Q: The target is an MPN domain-containing protein from Planctomycetota.

Target sequence: MLKLEIPNDIFADMLAQARAEAPIECCGILAGSGGRVEKLYKIANAESRNDHFMMEPEQQFAAVKDIRSASLDMLAIYHSHPETPARPSAEDIRLALTPGVVYLIVSLHGSNGGLAVKGFQIEDGNVTEVPVEVLQK

Starting nanobody, numbered sequentially like the target: QVQLVESGGGLVQAGDSLRLSCAASGRSFGTYSSGWFRQAPGKERERVASISYDGSITDYADSVKGRFTISRDNAKRTLYLQMNTLKPEDTAVYYCAAFGRSGDFYWGQGTQVTVSS

Co-folded model of the target and the binder:
């Protein structure tokens, strides 16, 4: 697994969502090609708790349809951890059914009160970290 | 891959009840969230109800709150929609959906519900 490349403006927009929706987990989809993200789909969390998320299904369906019509690949699924570190929970691991998709976690609970963003590949319950590179313009 | 087949649709009168079922085939039904959507002729498909993979979280469109109940039986790989106090405005094709955190989204072929006044 090579890496996930995220343009700086998309990365900043994803972080803004995570901060704005805290302490509720935010979520969404990153699409693109060749490991480089081209489009961000912010999706409402249908769950109003800070330790659980479920993508709002109308918005999830609309995103999947748009990705297909734009001839993009689904590169990453992201969600935030407003109060826990950037590592997948047992539930995140169990529910990760699609190989090849990066599971991106945006933590607002970094070591210095800052941000940590980490990507993971999860296959058959095995977690491997995937490098995440933020592209300068 | 998940295949979904709806059943239980039909013609009923306003005020009646109807129960829709959705049979799922394929592995891992218990790891997908599920929902019911509906589409009336000439209108966009809209969410009716959704339920998390373990059944712990449910949500409903405002138009059906208090009248419709979504439930699931993961051992039987089945999703249900109990529809009480049906109104003519509930007339639509009802679709079962399964969707995962991995972004995948699957539809059934639909079952017609018609509510006459």
């Amino acid at each position: 697994m090579l890496k996930l490349e995220i343009p700086n403006d998309i990365f900043a927009d994803m972080l803004a969502q995570a901060r704005a929706e805290a302490p509720i987990e935010c979520c969404g989809i990153l699409a693109g090609s060749g490991g480089r993200v081209e489009k961000l789909y912010k999706i409402a969390n249908a769950e109003s708790r800070n330790d659980h998320f479920m993508m709002e299904p109308e918005q999830q369906f609309a995103a999947v349809k748009d990705i297909r019509s734009a001839s993009l690949d689904m590169l990453a699924i992201y969600h935030s951890h407003p109060e826990t570190p950037a590592r997948p929970s047992a539930e995140d691991i169990r529910l990760a059914l699609t190989p090849g998709v990066v599971y991106l976690i945006v933590s607002l609970h970094g070591s210095n009160g800052g941000l940590a963003v980490k990507g993971f590949q999860i296959e058959d319950g095995n977690v491997t970290e995937v490098p995440v590179e933020v592209l300068q313009k | 891959q998940v295949q979904l087949v709806e059943s239980g649709g039909g013609l009923v009168q306003a005020g009646d009840s109807l129960r829709l079922s959705c049979a799922a085939s394929g592995r891992s039904f218990g790891t997908y969230s599920s929902g019911w959507f509906r589409q009336a002729p000439g209108k966009e498909r809209e969410r009716v109800a959704s339920i998390s993979y373990d059944g712990s979280i449910t949500d409903y469109a405002d138009s059906v709150k208090g009248r419709f109940t979504i439930s699931r039986d993961n051992a039987k790989r089945t999703l249900y929609l109990q529809m009480n106090t049906l109104k003519p405005e509930d007339t639509a094709v009802y679709y079962c959906a399964a969707f995962g955190r991995s972004g995948d989204f699957y539809w059934g072929q639909g079952t017609q519900v018609t509510v006459s006044s």

A: All structures and binding effects here are computed, not measured.

Q: The binder replacement Tyr53→Arg would impair recognition of the target. True?

A: Not true; recognition is predicted to improve. In CDR2, tyrosine's hydrogen bond to target Glu91 becomes a salt bridge, while contact with target Leu95 persists. Pairing opposite charges probably helps. This becomes the running best.

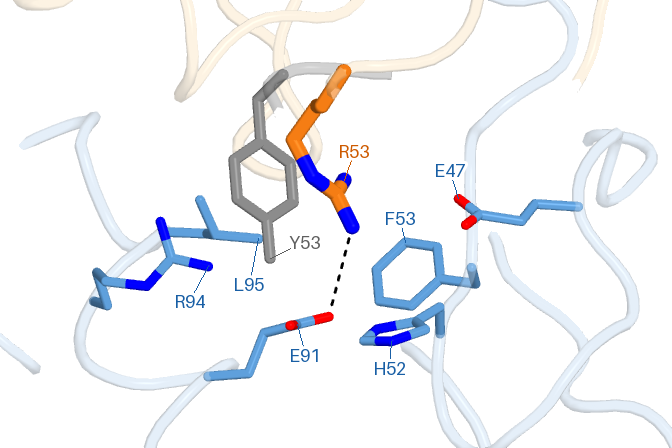
Tyr53→Arg near target Glu91 and Leu95, with the old side chain gray, the new one orange and target residues blue. These views use one predicted model apiece and draw its polar contacts as dashes; the text follows the consensus of the predictions, so the two can differ.

Q: Would Ser50→Leu make a stronger or weaker candidate?

A: Much weaker, the prediction suggests. This CDR2 serine only grazes target Met54 and Pro57, and leucine yields no reliable binding arrangement, perhaps for lack of room. Serine stays.

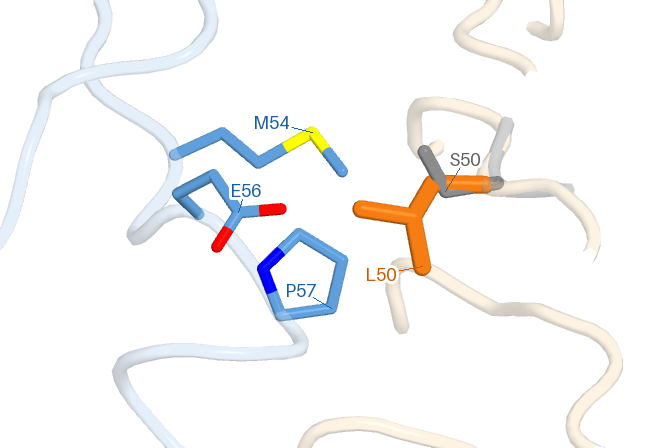
Ser50→Leu, overlaid on the earlier pose, near target Met54 and Pro57.

Q: Does Phe99→Leu make the binder stickier?

A: No, less sticky in the model. The CDR3 phenylalanine rests against target Met54 and Pro57; leucine keeps Pro57 but trades Met54 for Gln60. Binder Arg47 also loses its salt bridge to target Glu56, which may contribute. Leucine is dropped.

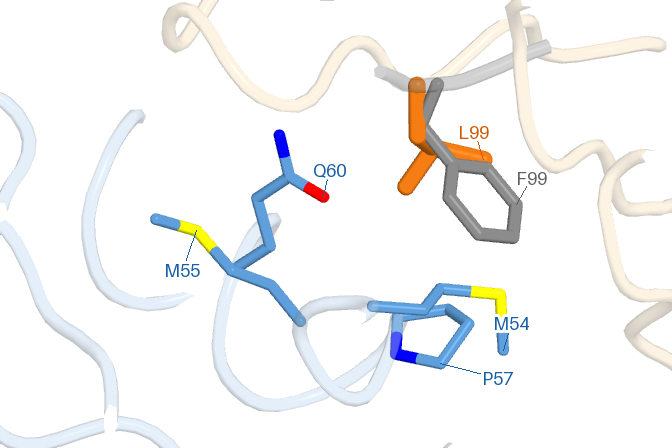
Phe99→Leu near target Met54, Pro57 and Gln60.

Q: What does Thr31→Trp/Tyr32→Trp/Arg101→Val do to complex formation?

A: It is predicted to be disfavoured. In CDR1, position 31 moves from target Leu95 to Arg94, while position 32 stays against Leu97. In CDR3, valine retains arginine's contacts with target Phe53 and Leu95 but cannot form its salt bridges to Glu91 and Asp92. That loss is a plausible cause, though not isolated. None is kept.

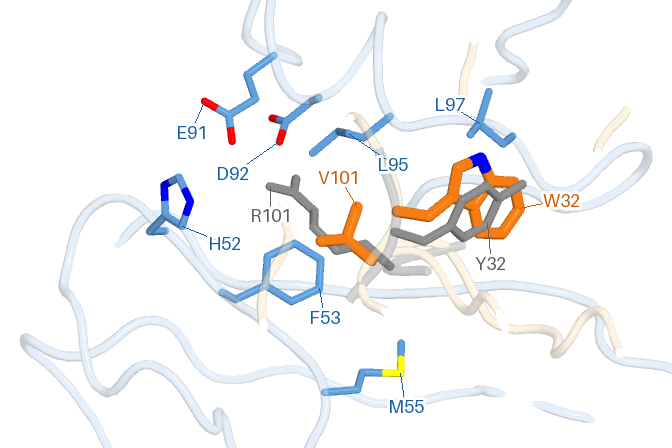
Arg101→Val and Tyr32→Trp near target Glu91, Asp92 and Leu97.

Q: With Ser102→Tyr, does the binder hold on differently?

A: Yes, its predicted hold is far poorer. This CDR3 serine nestles against target Ala96, Thr98 and Tyr103, hydrogen-bonding to Thr98 and the Leu97 backbone. Tyrosine leaves the complex without a dependable pose, probably because the ring is too bulky. It is discarded.

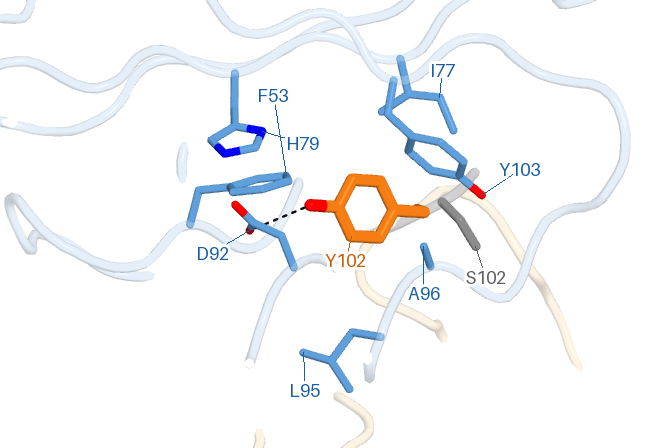
Ser102→Tyr near target Ala96 and Tyr103.

Q: Is binding lower or higher after Arg101→Lys/Gly103→Gln/Asp104→Ala?

A: Much lower, as computed, with no trustworthy pose. In CDR3, Arg101 bridges to target Glu91 and Asp92, Gly103 lightly brushes target Gln60 and Val64, and Asp104's backbone hydrogen-bonds to target Gln60. Altered charge pairing or crowding could be responsible, but the replacements cannot be separated. The running best stands.

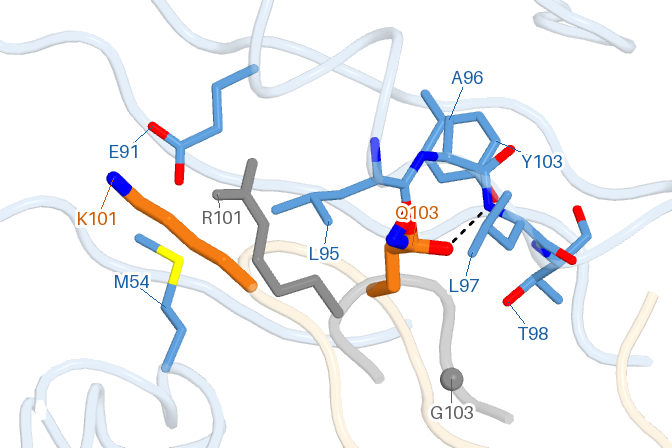
Arg101→Lys and Gly103→Gln near target Glu91, Leu95 and Thr98.

Q: Arg53→Lys would impair recognition. True?

A: True, according to the prediction. Lysine still touches target Leu95 but loses the salt bridge to Glu91. Positive charge alone seems insufficient; arginine's longer reach and broad, hydrogen-bonding tip may matter. Arginine stays.

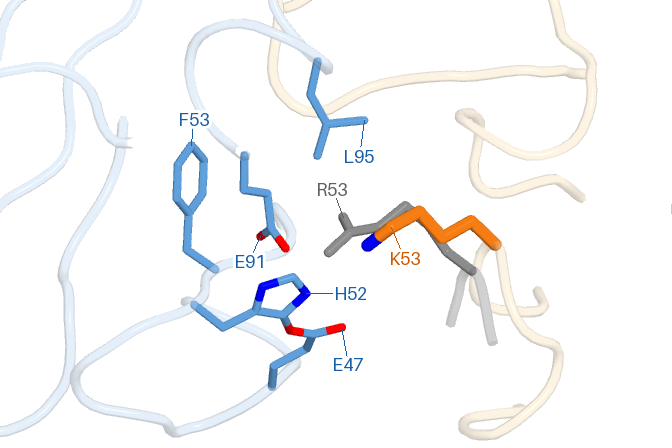
Arg53→Lys near target Glu91 and Leu95.

Q: Would Phe99→Ile make a stronger or weaker candidate?

A: Stronger, the model suggests. Isoleucine keeps target Pro57 and releases Met54, which binder Ser52 now touches, while binder Arg101 regains a hydrogen bond to the target Phe53 backbone. Since leucine fared worse, branching near the backbone may suit this loop, though the contacts don't settle it. Ile99 joins the running best.

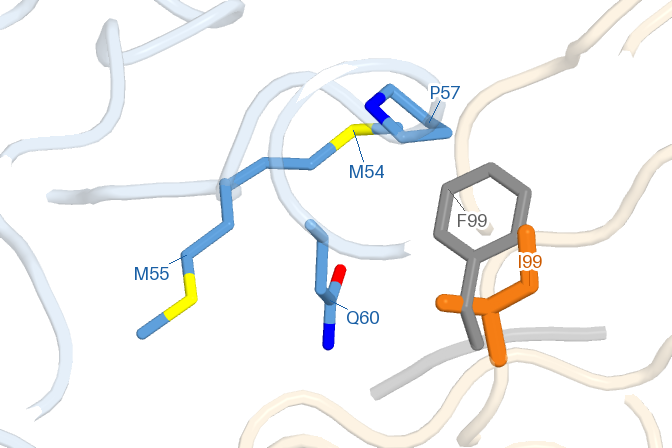
Phe99→Ile near target Met54 and Pro57.

Q: Does Ser102→Gly make the binder stickier?

A: Yes, it is predicted to be stickier. Serine's contact and hydrogen bond with target Tyr103 give way to a hydrogen bond from glycine's backbone to target Gln60. Together with the tyrosine result, this suggests a tight spot favouring smallness and flexibility. Gly102 is carried forward.

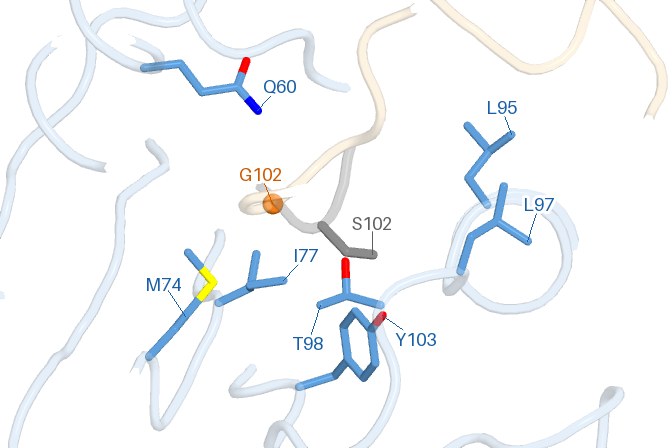
Ser102→Gly near target Gln60 and Tyr103.

Q: What does Thr31→Asp do to complex formation?

A: It is predicted to leave it essentially unaffected. Threonine only skims target Arg94, Leu95 and Leu97; aspartate forms a salt bridge with Arg94 and touches Leu95. The cost of shedding water from the charges may cancel the gain. It is not adopted.

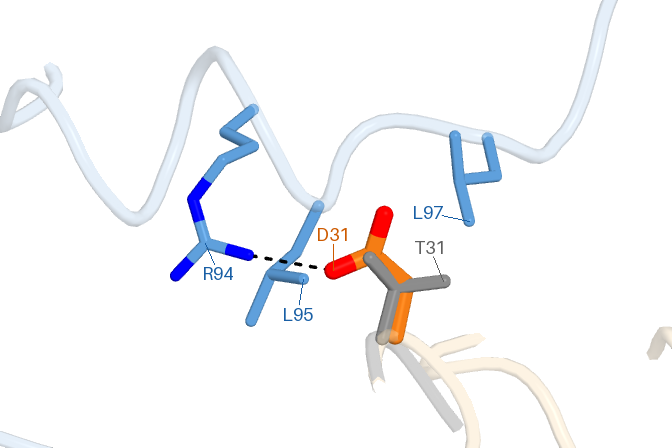
Thr31→Asp near target Arg94 and Leu95.

Q: With Thr31→Trp, does the binder hold on differently?

A: Not really; the modelled hold is about the same. Tryptophan lies against target Leu95 and Leu97, where threonine makes only glancing contact. With neither charge nor bulk helping, this position seems tolerant. The running best is unchanged.

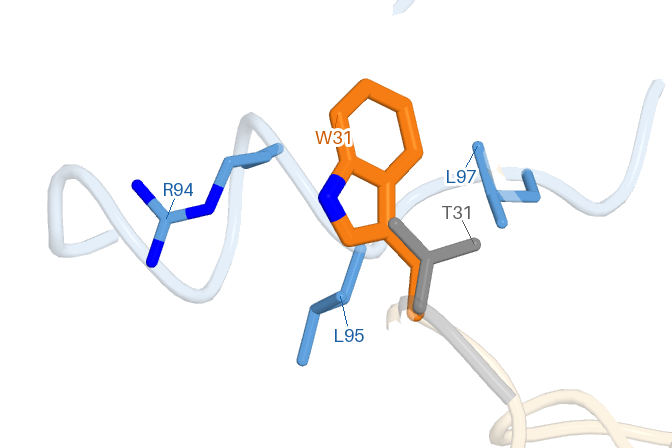
Thr31→Trp near target Leu95 and Leu97.

Q: Is binding lower or higher after Asp104→Phe?

A: Far lower, by prediction. The aspartate now touches and hydrogen-bonds to target Thr98. Phenylalanine's larger, nonpolar side chain cannot make that bond, which may explain why no convincing complex emerges. Aspartate stays.

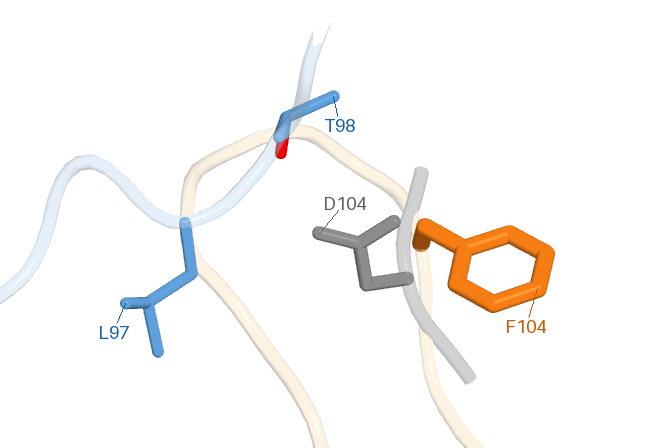
Asp104→Phe, overlaid on the earlier pose, near target Leu97 and Thr98.

Q: Phe105→Tyr would impair recognition. True?

A: True, and the predicted impairment is large. This CDR3 phenylalanine lies along a target helix at Gln60, Phe61 and Val64. Tyrosine gains a hydrogen bond to the target Pro57 backbone but loses Val64, and binder Gly102's bond to target Gln60 disappears. Accommodating the hydroxyl may disturb the loop. It is dropped.

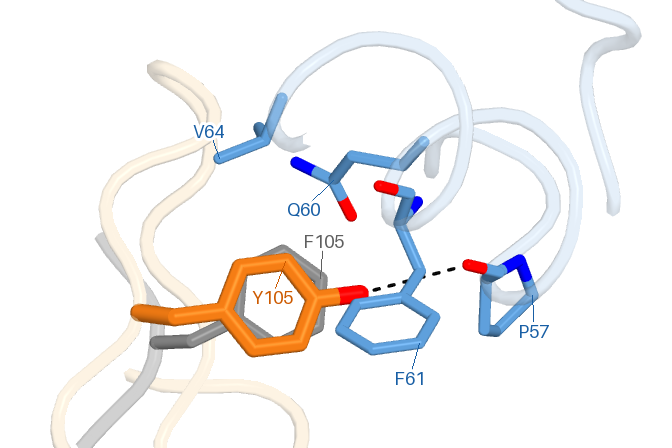
Phe105→Tyr near target Pro57, Gln60, Phe61 and Val64.

Q: Would Arg27→Lys make a stronger or weaker candidate?

A: Neither; it seems equivalent in the model. This CDR1 arginine hardly reaches target Leu97, and lysine makes no lasting contact, so little appears to be at stake. Arginine remains.

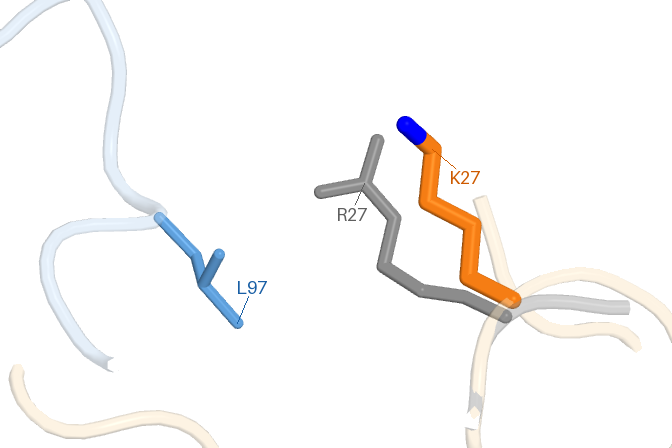
Arg27→Lys near target Leu97.

Q: Does Asp54→Asn/Arg101→Tyr/Phe105→Glu make the binder stickier?

A: No, about equally sticky as modelled, though the pose shifts. In CDR2, Asn54 touches target Met54, where aspartate had no steady partner. Tyr101 keeps target Phe53 and Leu95 and adds Tyr103, but trades two salt bridges for a hydrogen bond to Asp92. Glu105 gives up target Gln60 and Phe61, keeps Val64 and forms a salt bridge with Arg68. Gains and losses may cancel, and the set is not kept.

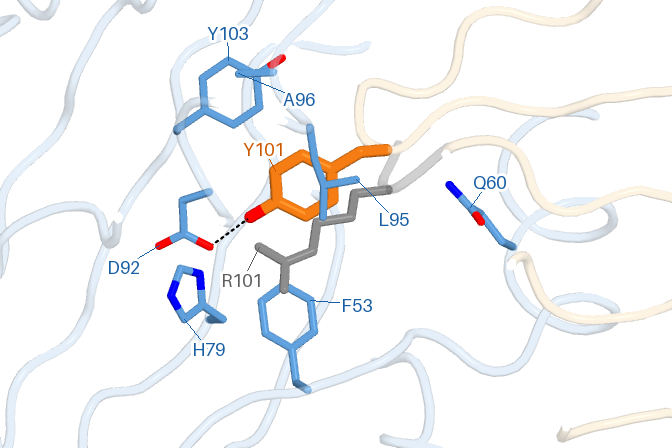
Arg101→Tyr near target Phe53, Asp92, Leu95 and Tyr103.

Q: What does Phe105→Leu do to complex formation?

A: It is predicted to be strongly disfavoured. The pose shifts, and leucine touches target Phe61 and Arg68 while losing Gln60 and Val64. Like tyrosine, it gives up Val64, so a hydrophobic side chain alone seems insufficient. Phenylalanine stays.

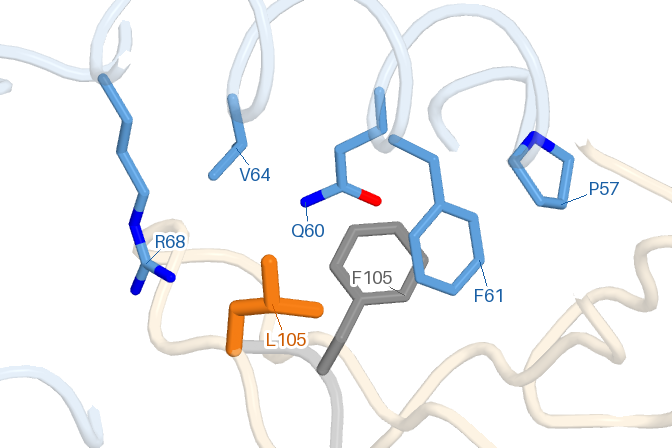
Phe105→Leu near target Phe61, Val64 and Arg68.

Q: With Thr31→Asp/Gly100→Thr/Phe105→Glu, does the binder hold on differently?

A: Yes, it is predicted to hold on better. Asp31 again pairs with target Arg94. In CDR3, Thr100 preserves glycine's backbone hydrogen bond to target Gln60, adding contact with Leu97 and a hydrogen bond to Thr98. Glu105 keeps target Val64 and exchanges the ring's other contacts for a salt bridge to Arg68. Asp31 alone made little difference, so the CDR3 replacements may matter more, but neither is isolated. All three are kept.

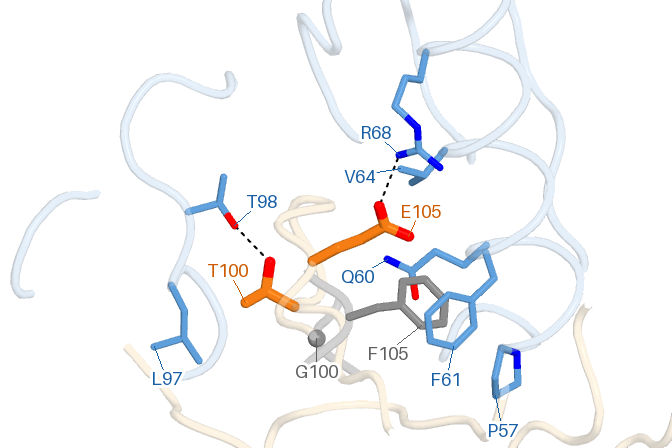
Phe105→Glu and Gly100→Thr near target Gln60, Val64, Arg68, Leu97 and Thr98.

Q: Which design comes out best overall?

A: This last one, carrying Thr31→Asp/Tyr53→Arg/Phe99→Ile/Gly100→Thr/Ser102→Gly/Phe105→Glu. Its predicted binding is far better than the start's, with a confidently modelled interface.

Final sequence: QVQLVESGGGLVQAGDSLRLSCAASGRSFGDYSSGWFRQAPGKERERVASISRDGSITDYADSVKGRFTISRDNAKRTLYLQMNTLKPEDTAVYYCAAITRGGDEYWGQGTQVTVSS

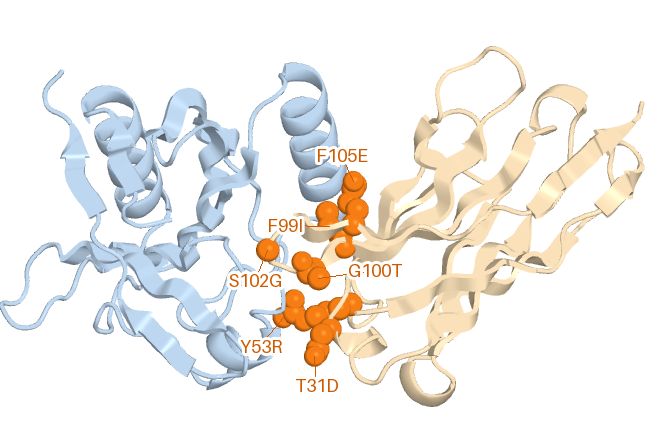
The whole final complex, with the target pale blue, the binder pale orange and side chains that differ from the start as orange spheres.

Q: What does this target want from a binder?

A: The predictions favour an interface carried mainly by CDR3, supported by CDR2. Binder Arg53 pairs with target Glu91, and binder Arg101 pairs with target Asp92 while lying against Phe53 and Leu95. Binder Ile99 ends up along the target helix at Gln60, Phe61 and Val64. Polar side chains at binder positions 100 and 104 suit target Thr98, and positions 50 and 102 favour small residues, with glycine best among those tried at 102. Binder position 105 takes phenylalanine or, in the combinations tried, glutamate reaching target Arg68; both retain contact with Val64. Binder positions 27 and 31 appear tolerant.

The predictions argue against bulk at binder positions 50 and 102, phenylalanine at 104, and several seemingly conservative replacements: lysine at 53, leucine at 99, and tyrosine or leucine at 105.